# Reading the interface between a minibinder and a YunG family protein

The target is a YunG family protein from Micromonospora, and the sequence used here may be just one domain of it.

Target sequence: MTPEKLAQQSVPLAIDLEMLRPVLRSGWGADTCDPHDVQDWHAGNPARGQCGVTALIIQDLLGGELILGEVLSGDAKIGYHYWNRLADGREVDLTADQFQRPEAVVGGQVQQRPPGPPRRCRRQYEILRHRVFAGLYGGESTRPAQP

The site takes in the target's N-terminal helix and the loop after it, a central helix end, a proline-rich loop and a helix near the C-terminus. A 71-residue minibinder faces it, mainly through its second and third helices.

Starting binder: QSPSEREYFEEYFFGGNGRRYYEDLSPAERHLYRQYETVEYLVRNGIISEEKAREMRRALVEALIEILRAR

Predicted structure:
């Protein structure tokens, strides 16, 4: 077993993607949205502007790599997109549904994450992180058993 | 494994200049480091009890020991 797989399997914060997905989606709001995209954010597209902060939190909990691509609208580059590649090689993009025609993501390169909190969207990251962690781990000893 | 290995392991991340150590960490070590920071965040913000945090810290220490043994 590789060191990366050992690290993922042996941790006390073990959660799976299916537990994480609904908690992340319920946490998204204008206050977690990238300021460059906040004018486009609304309840009908809650994933809009959430890719960076979401990818960081997925990496915090599940490890793996950050992937950075470009967003095109037709032939014009209009921005960047972040998603995840887990240690088992599976690519995960929980914010892919944010894009509207003719927006498309191209490329995809591993992006190194510097230590500490992010410099970009730091407030948004901290807000979403708190919501997600409270949702996942809050009420530990008094929570009823899951059906 | 012995208590001295666990004491050495805890010093591994937090006994020196943490920023310098982070830059030298493998991907597996960085993942464990982020998980340890998450446990500290959870207890600092009252999301989990100190008793639960001790249990989680112990598990993370043991996970790192396993990773170092597999090298």
């Amino acid at each position: 077993m590789t060191p990366e797989k050992l690290a993922q399997q042996s941790v006390p914060l073990a959660i799976d993607l299916e537990m994480l997905r609904p908690v992340l989606r319920s946490g998204w709001g204008a206050d977690t949205c990238d300021p460059h995209d906040v004018q486009d954010w609304h309840a009908g597209n809650p994933a809009r502007g959430q890719c960076g902060v979401t990818a960081l939190i997925i990496q915090d909990l599940l490890g793996g790599e950050l992937i950075l691509g470009e967003v095109l609208s037709g032939d014009a580059k209009i921005g960047y997109h972040y998603w995840n590649r887990l240690a088992d090689g599976r690519e995960v993009d929980l914010t892919a549904d944010q894009f509207q025609r003719p927006e498309a993501v191209v490329g995809g390169q591993v992006q190194q994450r510097p230590p500490g909190p992010p410099r970009r969207c730091r407030r948004q990251y901290e807000i979403l992180r708190h919501r997600v962690f409270a949702g996942l781990y809050g009420g530990e000893s008094t929570r009823p058993a899951q059906p | 494994q012995s208590p001295s290995e666990r004491e050495y392991f805890e010093e591994y991340f937090f006994g020196g200049n943490g920023r310098r150590y982070y830059e030298d960490l493998s991907p597996a070590e960085r993942h464990l480091y982020r998980q340890y920071e998450t446990v500290e965040y959870l207890v600092r913000n009252g999301i989990i009890s100190e008793e639960k945090a001790r249990e989680m810290r112990r598990a993370l220490v043991e996970a790192l020991i396993e990773i170092l043994r597999a090298r």

All structures and binding outcomes here come from computer prediction, and none has been measured. Each candidate is built on the running best and compared with it. Substitutions are always in the binder, and the residues they touch are the target's.

## Candidate 1

Asn45, in the second helix, grazes the target's His130, while Ala59, in the third, rests on Pro12. What follows from changing asparagine 45 to glycine and alanine 59 to glycine?

The pair is expected to hurt, so the starting design stays. Gly45 has no lasting contact, and Gly59 leaves Pro12 and only brushes Ser10. Glycine offers no side chain for packing and tends to loosen helices, which could matter at either position.

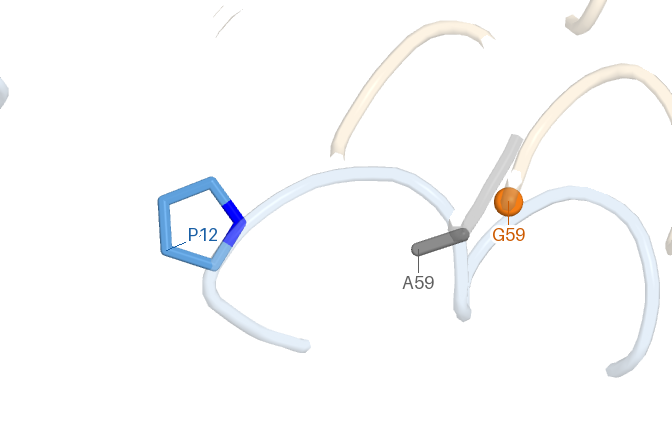
Alanine 59 to glycine near the target's Pro12, with the old side chain gray, the new one orange and target residues blue, as in all close-ups. Only one of the repeated predictions is pictured each time, with dashes for its possible hydrogen bonds; a bond that most other predictions lack is treated as absent in the text.

## Candidate 2

Leu42, in the second helix, lies against the target's Phe133 and Tyr137, and Leu60, in the third, against Pro12. How does the binder fare with leucine 42 to glutamate and leucine 60 to tyrosine?

The combination is predicted to be severely damaging and is dropped. No reliable bound arrangement emerges. Burying a charge against aromatic rings is a plausible cause, as is crowding by the tyrosine.

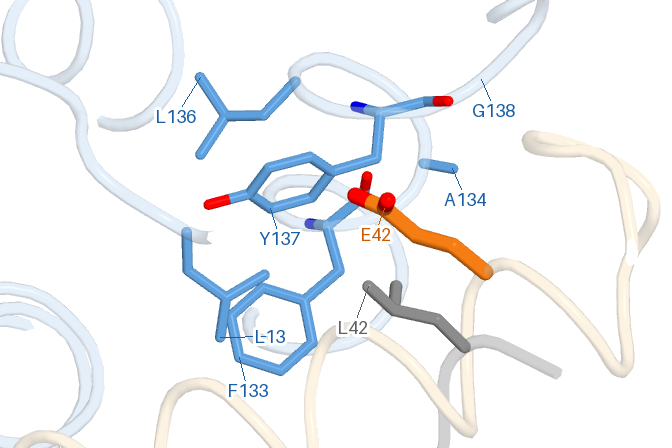
Leucine 42 to glutamate, laid onto the earlier design's pose, with the target's Leu13, Phe133 and Tyr137 among the residues drawn.

## Candidate 3

Binder Leu60 packs against the target's Pro12. What does leucine 60 to phenylalanine do alone?

Predicted affinity is lower, and leucine stays. The ring still meets Pro12, but binder Leu32 loses Ala7, Val39 loses Leu13, and Gln35 loses its hydrogen bond to the target's Leu61 backbone. The extra bulk probably disturbs how the neighboring helix sits.

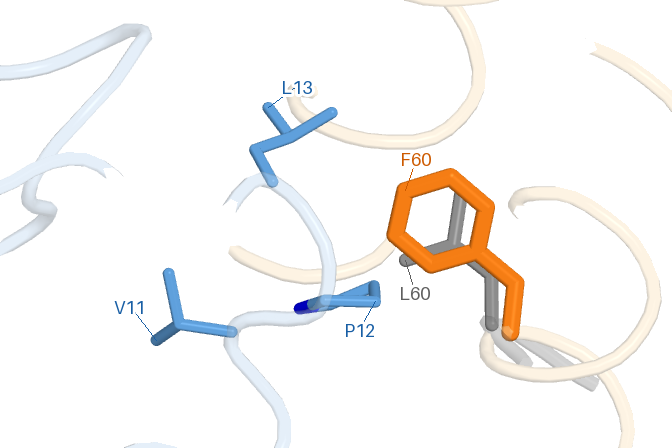
Leucine 60 to phenylalanine beside the target's Val11, Pro12 and Leu13.

## Candidate 4

Arg71, the binder's last residue, has no consistent partner on the target. Does arginine 71 to glutamine matter?

It is predicted to be beneficial, and this candidate becomes the running best. Gln71 settles against the target's Pro3. Binder Pro27 also reaches Glu4, Leu32 reaches Val11, and Gln35 gains a hydrogen bond to the Leu13 backbone. A shorter, uncharged side chain may fit better at the start of the target's first helix.

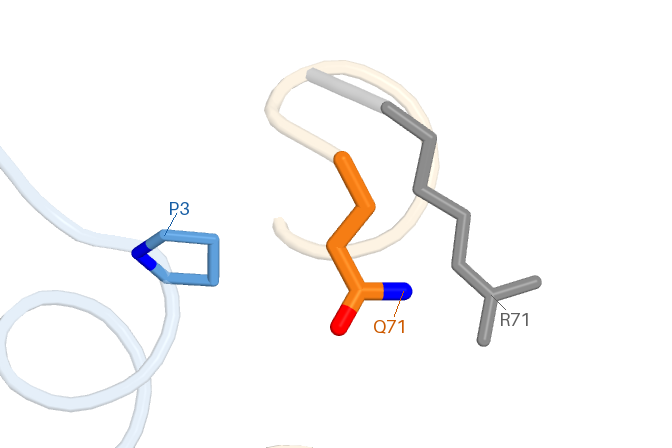
Arginine 71 to glutamine next to the target's Pro3.

## Candidate 5

Tyr22, in a binder loop, touches the target's Pro115. Leu42 now contacts Leu13, Phe133 and Tyr137, and Ile67, in the third helix, meets Leu6 and Ala7. What comes of tyrosine 22 to phenylalanine, leucine 42 to methionine and isoleucine 67 to valine?

The calculation favors the trio, and all three enter the running best. Each new residue keeps its predecessor's partners. Subtle refitting of nonpolar surfaces may be responsible, but the contacts do not reveal which substitution helps.

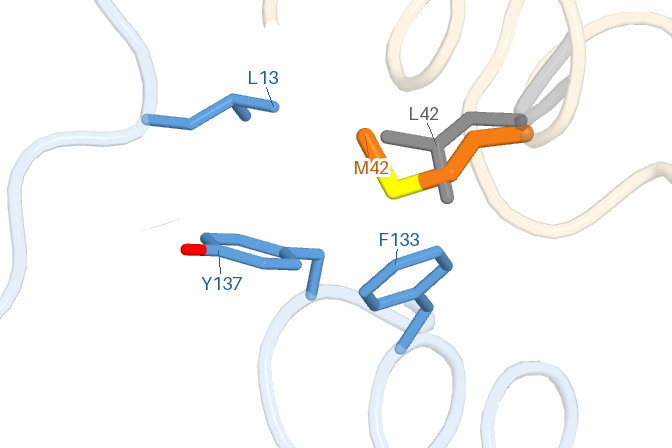
Leucine 42 to methionine among the target's Leu13, Phe133 and Tyr137.

## Candidate 6

Neither Glu37, in the second helix, nor Lys52, in the third, holds a steady target contact. What is the effect of glutamate 37 to aspartate with lysine 52 to arginine?

Together they are predicted to be neutral and are not kept. Asp37 forms a salt bridge with the target's Arg129, while Arg52 finds no partner. The bridge may gain little because both charges are already well served by water.

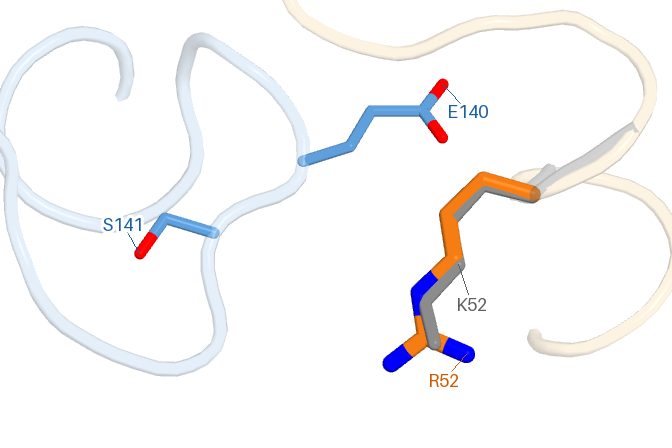
Lysine 52 to arginine, with the target's Glu140 and Ser141.

## Candidate 7

Binder Lys52 has no regular partner on the target. What about lysine 52 to arginine by itself?

Predicted affinity is essentially unchanged, and lysine remains. Arg52 stays unengaged, although binder Arg30 gains a hydrogen bond to Gln112 and His31 one to the Gly63 backbone. This result suggests that the aspartate in candidate 6 also makes little difference.

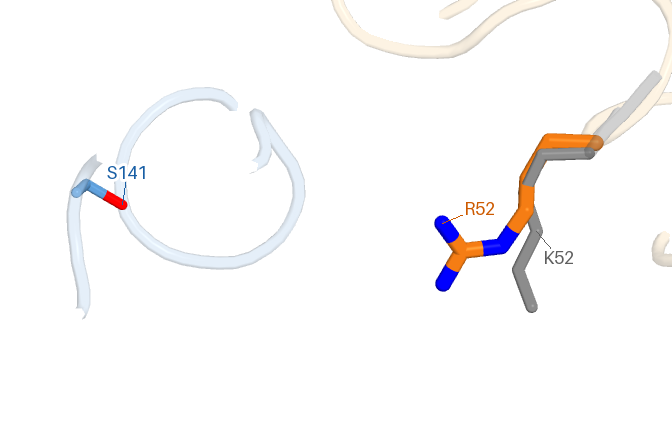
Lysine 52 to arginine, with the target's Ser141.

## Candidate 8

In the running best, Asn45 leans on the target's His130. How does asparagine 45 to histidine compare?

It is predicted to be tolerated, with no clear gain, and is not adopted. His45 touches the same residue, so either polar side chain seems adequate at this edge of the site.

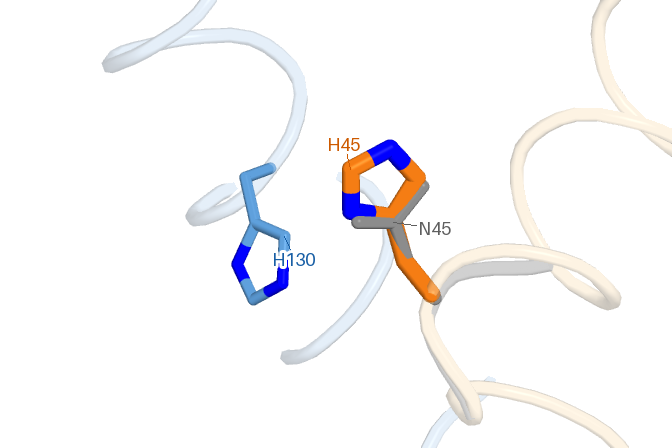
Asparagine 45 to histidine beside the target's His130.

## Candidate 9

Arg34, in the second helix, packs against the target's Gln59 and Arg113, despite sharing the latter's charge. In the third helix, Met56 covers Pro12 and Leu13, and Ala63 touches Ser10. What happens with arginine 34 to leucine, methionine 56 to leucine and alanine 63 to serine?

The set is predicted to be deleterious and is discarded. Leu34 contacts Gln59 and Asp60, Leu56 keeps the methionine's partners, and Ser63 hydrogen-bonds to the Ser10 backbone. However, binder His31 and Leu32 both lose Ala7. Lost packing may outweigh the new hydrogen bonds and the removal of a like-charge pairing.

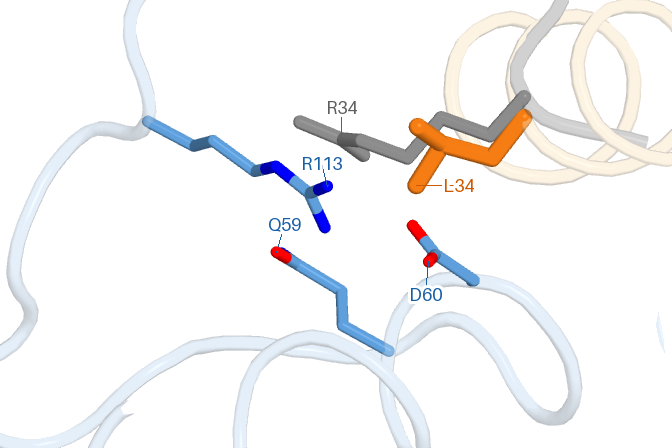
Arginine 34 to leucine near the target's Gln59, Asp60 and Arg113.

## Candidate 10

Tyr41, in the second helix, lies across the target's Arg129, His130 and Phe133. Ile47, in the following loop, meets Phe133, Ala134 and Tyr137. Where do tyrosine 41 to lysine and isoleucine 47 to histidine lead?

They are strongly disfavored by the calculation, and neither is kept. The binder cannot be placed with confidence. Both substitutions make the surface facing Phe133 more polar, and the lysine would bring positive charge near Arg129, so either could be responsible.

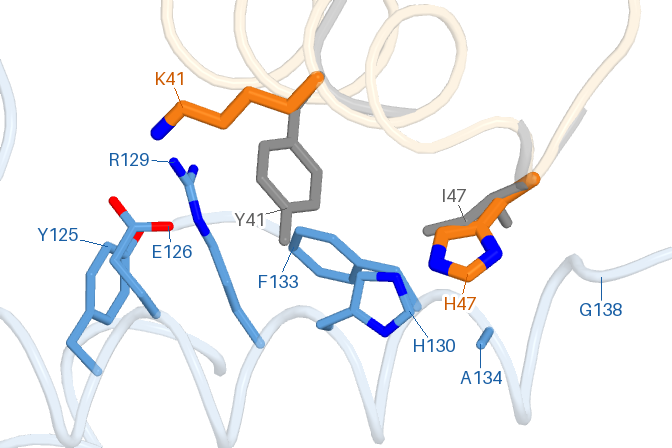
Isoleucine 47 to histidine and tyrosine 41 to lysine, laid onto the earlier design's pose near the target's Arg129, His130, Phe133 and Ala134.

## Candidate 11

Gly18, in a binder loop, has no stable target contact, and Pro27, early in the second helix, touches Glu4. What results from glycine 18 to alanine and proline 27 to glutamine?

Predicted affinity is higher, making this the running best. Ala18 stays clear of the target and Gln27 keeps Glu4. Elsewhere, binder Arg19 reaches Pro115, while His31 and Arg34 hydrogen-bond to the backbones of Gly63 and Arg113, respectively. Replacing glycine and proline may adjust the binder's own backbone, though their contributions cannot be separated.

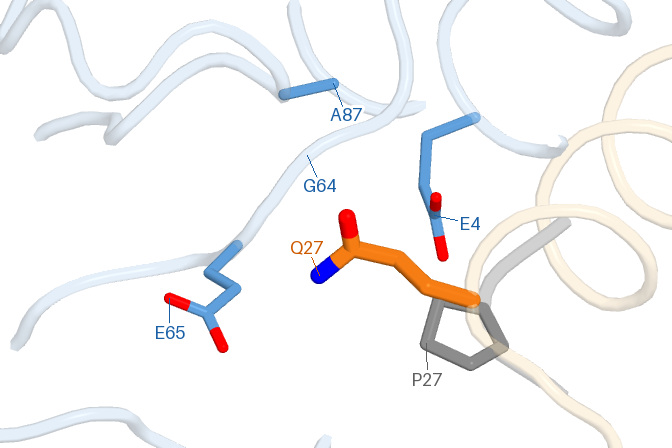
Proline 27 to glutamine, with the target's Glu4, Gly64, Glu65 and Ala87.

## Candidate 12

Arg30, in the second helix, only skims the target's Gln112, while Tyr41 spans Arg129, His130 and Phe133. How do arginine 30 to glutamine and tyrosine 41 to glutamate turn out?

They are expected to hurt badly and are set aside. Gln30 has no steady contact. Glu41 forms a salt bridge with Arg129 but gives up His130 and Phe133. Both charges tried at position 41 accompany large predicted losses, which suggests that the ring matters, though neither is tested alone.

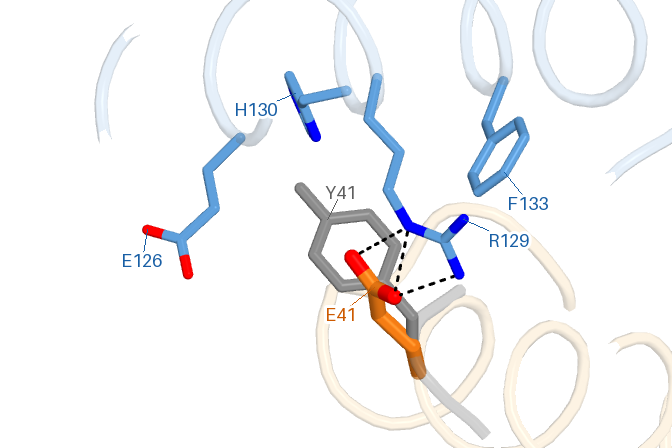
Tyrosine 41 to glutamate near the target's Glu126, Arg129, His130 and Phe133.

## Candidate 13

Phe22 rests on the target's Pro115, Thr38 in the second helix on Leu13 and Phe133, and Gln71 on Pro3. What do phenylalanine 22 to glutamine, threonine 38 to isoleucine and glutamine 71 to arginine do together?

The calculation heavily disfavors them, so the running best stands. Gln22 lets go of Pro115, as does binder Arg19, and Arg71 hardly reaches Pro3. Ile38 keeps the threonine's partners and adds Asp60. Weakening both outer contacts is a likely cost, though the larger isoleucine may contribute.

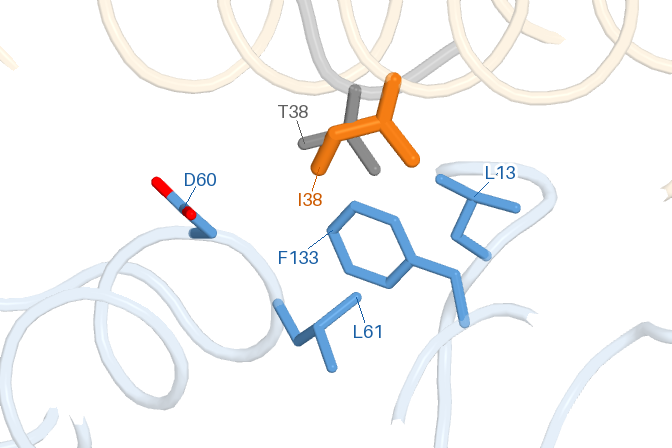
Threonine 38 to isoleucine among the target's Leu13, Asp60, Leu61 and Phe133.

## Candidate 14

Binder Glu37 now hydrogen-bonds to the backbone of the target's Gly116. What does glutamate 37 to histidine bring?

This substitution is predicted to be damaging, and glutamate is retained. His37 finds no lasting partner, binder Arg19 leaves Pro115, and Arg34 loses its bond to the Arg113 backbone. In this design the carboxylate appears to help hold the target's proline-rich loop.

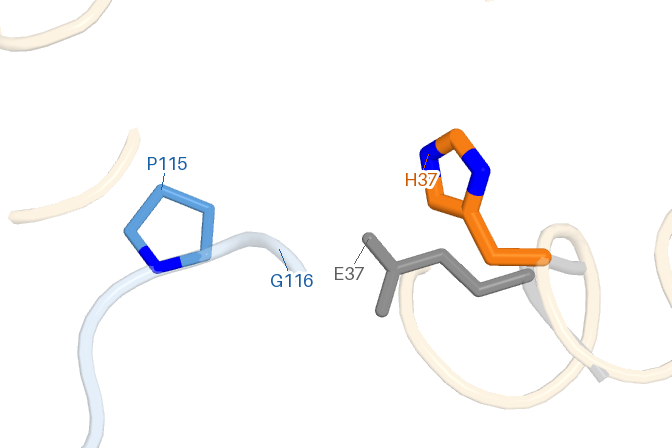
Glutamate 37 to histidine near the target's Pro115 and Gly116.

## Candidate 15

His31, in the second helix, touches the target's Ala7, Gln8, Leu62 and Gly63, bonding to the Gly63 backbone. Arg34 contacts Gln59 and bonds to the Arg113 backbone. What is the verdict on histidine 31 to phenylalanine with arginine 34 to asparagine?

Predicted affinity is far lower, and the pair is dropped. Phe31 spreads onto Val11 and Leu61 but cannot make the hydrogen bond, and Asn34 only brushes the target. Binder Gln35 trades its bonds to Leu13 and Leu61 for one to Asp60. Broader packing apparently cannot repay the disrupted backbone bonding.

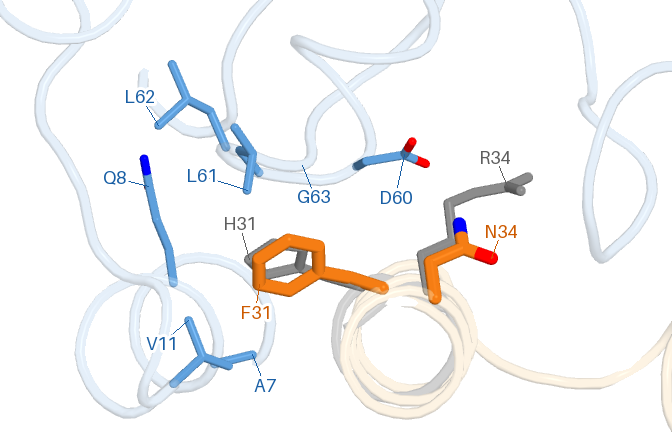
Histidine 31 to phenylalanine and arginine 34 to asparagine, with target residues including Ala7, Val11, Asp60 and Gly63.

## Candidate 16

Gln35, midway along the second helix, packs against the target's Val11 and Leu13 and hydrogen-bonds to the Leu13 and Leu61 backbones. Ile47 touches Phe133 and Ala134, and Gln71 touches Pro3. What follows from glutamine 35 to isoleucine, isoleucine 47 to valine and glutamine 71 to arginine?

The three are predicted to be highly deleterious and are not carried forward. The binder shifts on the target. Ile35 packs but makes no hydrogen bonds, Val47 has only glancing contacts, and Arg71 loses Pro3. The missing amide at position 35 may let the helix slip, but all three could contribute.

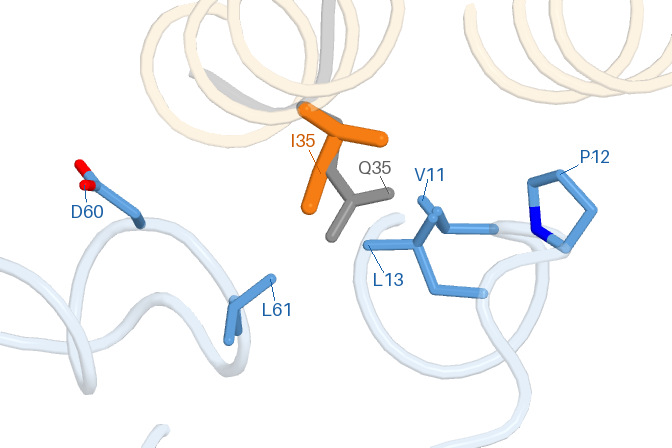
Glutamine 35 to isoleucine, with the target's Val11, Pro12, Leu13, Asp60 and Leu61.

## Candidate 17

Arg19, in a binder loop, lies on the target's Pro115. In the third helix, Ala59 meets Pro12 and Ala70 grazes Pro3 and Leu6. How does the binder respond to arginine 19 to phenylalanine, alanine 59 to isoleucine and alanine 70 to glycine?

The changes are expected to hurt, and none is kept. Phe19 misses Pro115, Ile59 stays on Pro12, and Gly70 only skims Pro3. Binder Ala63 loses Ser10, and Glu37 swaps Gly116 for a salt bridge with Arg129. A looser hold on the proline-rich loop is one possible explanation.

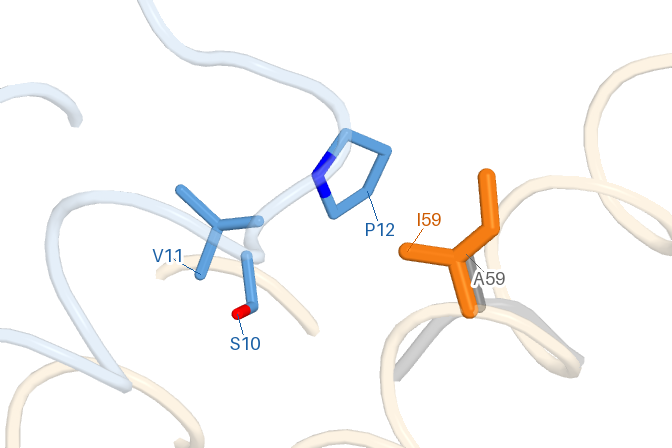
Alanine 59 to isoleucine beside the target's Ser10, Val11 and Pro12.

## Candidate 18

Gln35 bonds to the target's Leu13 and Leu61 backbones, Glu37 bonds to that of Gly116, and Leu60 packs against Pro12. What comes of glutamine 35 to arginine, glutamate 37 to methionine and leucine 60 to phenylalanine?

A steep fall in affinity is predicted, leaving the running best in place. Arg35 keeps the Leu61 bond but loses Leu13, Met37 is unengaged, and Phe60 moves to Val11. Binder Thr38 and Val39 also lose Leu13. Longer and bulkier side chains probably push the helix off that residue.

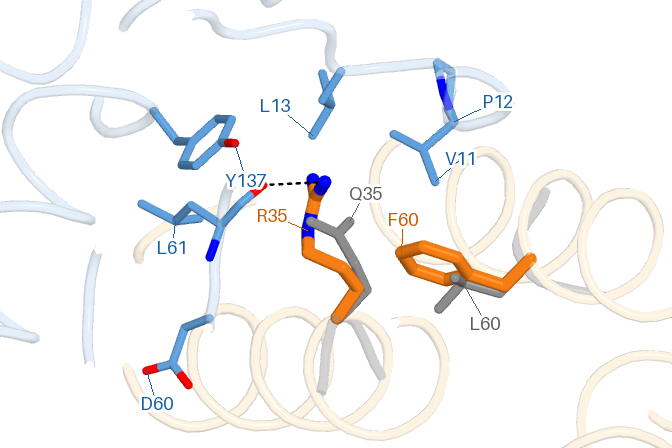
Glutamine 35 to arginine and leucine 60 to phenylalanine, with target residues including Val11, Pro12, Leu13 and Leu61.

## Candidate 19

Arg34, Gln35 and Glu37 hydrogen-bond to the target's backbone, at Arg113, at Leu13 and Leu61, and at Gly116, respectively. What happens with arginine 34 to phenylalanine, glutamine 35 to phenylalanine and glutamate 37 to aspartate?

The set is predicted to be very damaging and is discarded. The binder adopts a different pose, with Phe34 against a patch including Leu61, Val132 and Phe133, Phe35 against Leu6 and Phe133, and Asp37 salt-bridged to Arg129. The rings cannot make the hydrogen bonds that probably set the earlier orientation.

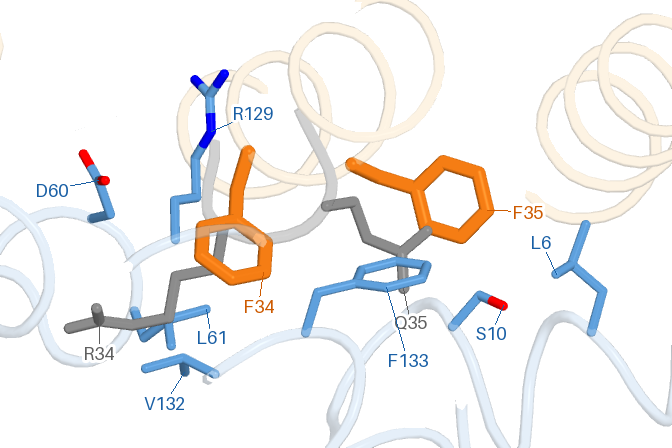
Arginine 34 to phenylalanine and glutamine 35 to phenylalanine, with the old binder laid onto the new pose near the target's Leu6, Leu61, Val132 and Phe133.

## The overall best

Candidate 11 is the best design, with a confidently modelled interface and predicted binding far better than at the start. It carries Ala18, Phe22, Gln27, Met42, Val67 and Gln71.

Final binder: QSPSEREYFEEYFFGGNARRYFEDLSQAERHLYRQYETVEYMVRNGIISEEKAREMRRALVEALIEVLRAQ

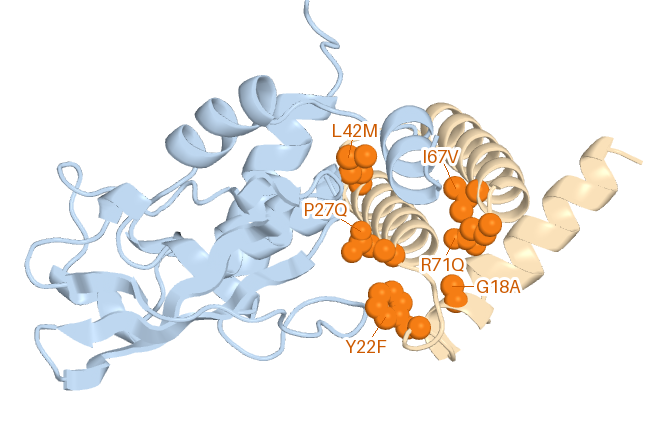
The whole final complex, with the target pale blue, the binder pale orange and side chains that differ from the start as orange spheres.

## What this target wants from a binder

The predictions favor nonpolar cover for the target's Leu13, Phe133 and their neighbors: a ring at binder position 41, methionine or leucine at 42 and isoleucine at 47. Against the target's Pro12 they favor Ala59 and Leu60, with phenylalanine at 60 disfavored even alone.

They also favor polar side chains that reach the target's backbone: binder His31 to Gly63, Arg34 to Arg113, Gln35 to Leu13 and Leu61, and Glu37 to Gly116. At the edges, they favor Gln71 against the target's Pro3, and Arg19 and Phe22 against Pro115. Binder positions 45 and 52 tolerate the similar residues tried there. Apart from positions 37, 45, 52, 60 and 71, these preferences are inferred from grouped substitutions.

The calculations disfavor candidates that put charge at 41 or 42, glycine in the contacting helices, or hydrophobic residues in place of the backbone-bonding ones. A new salt bridge to the target's Arg129 never comes with a predicted gain, so it is a poor reason to give up packing or a backbone hydrogen bond.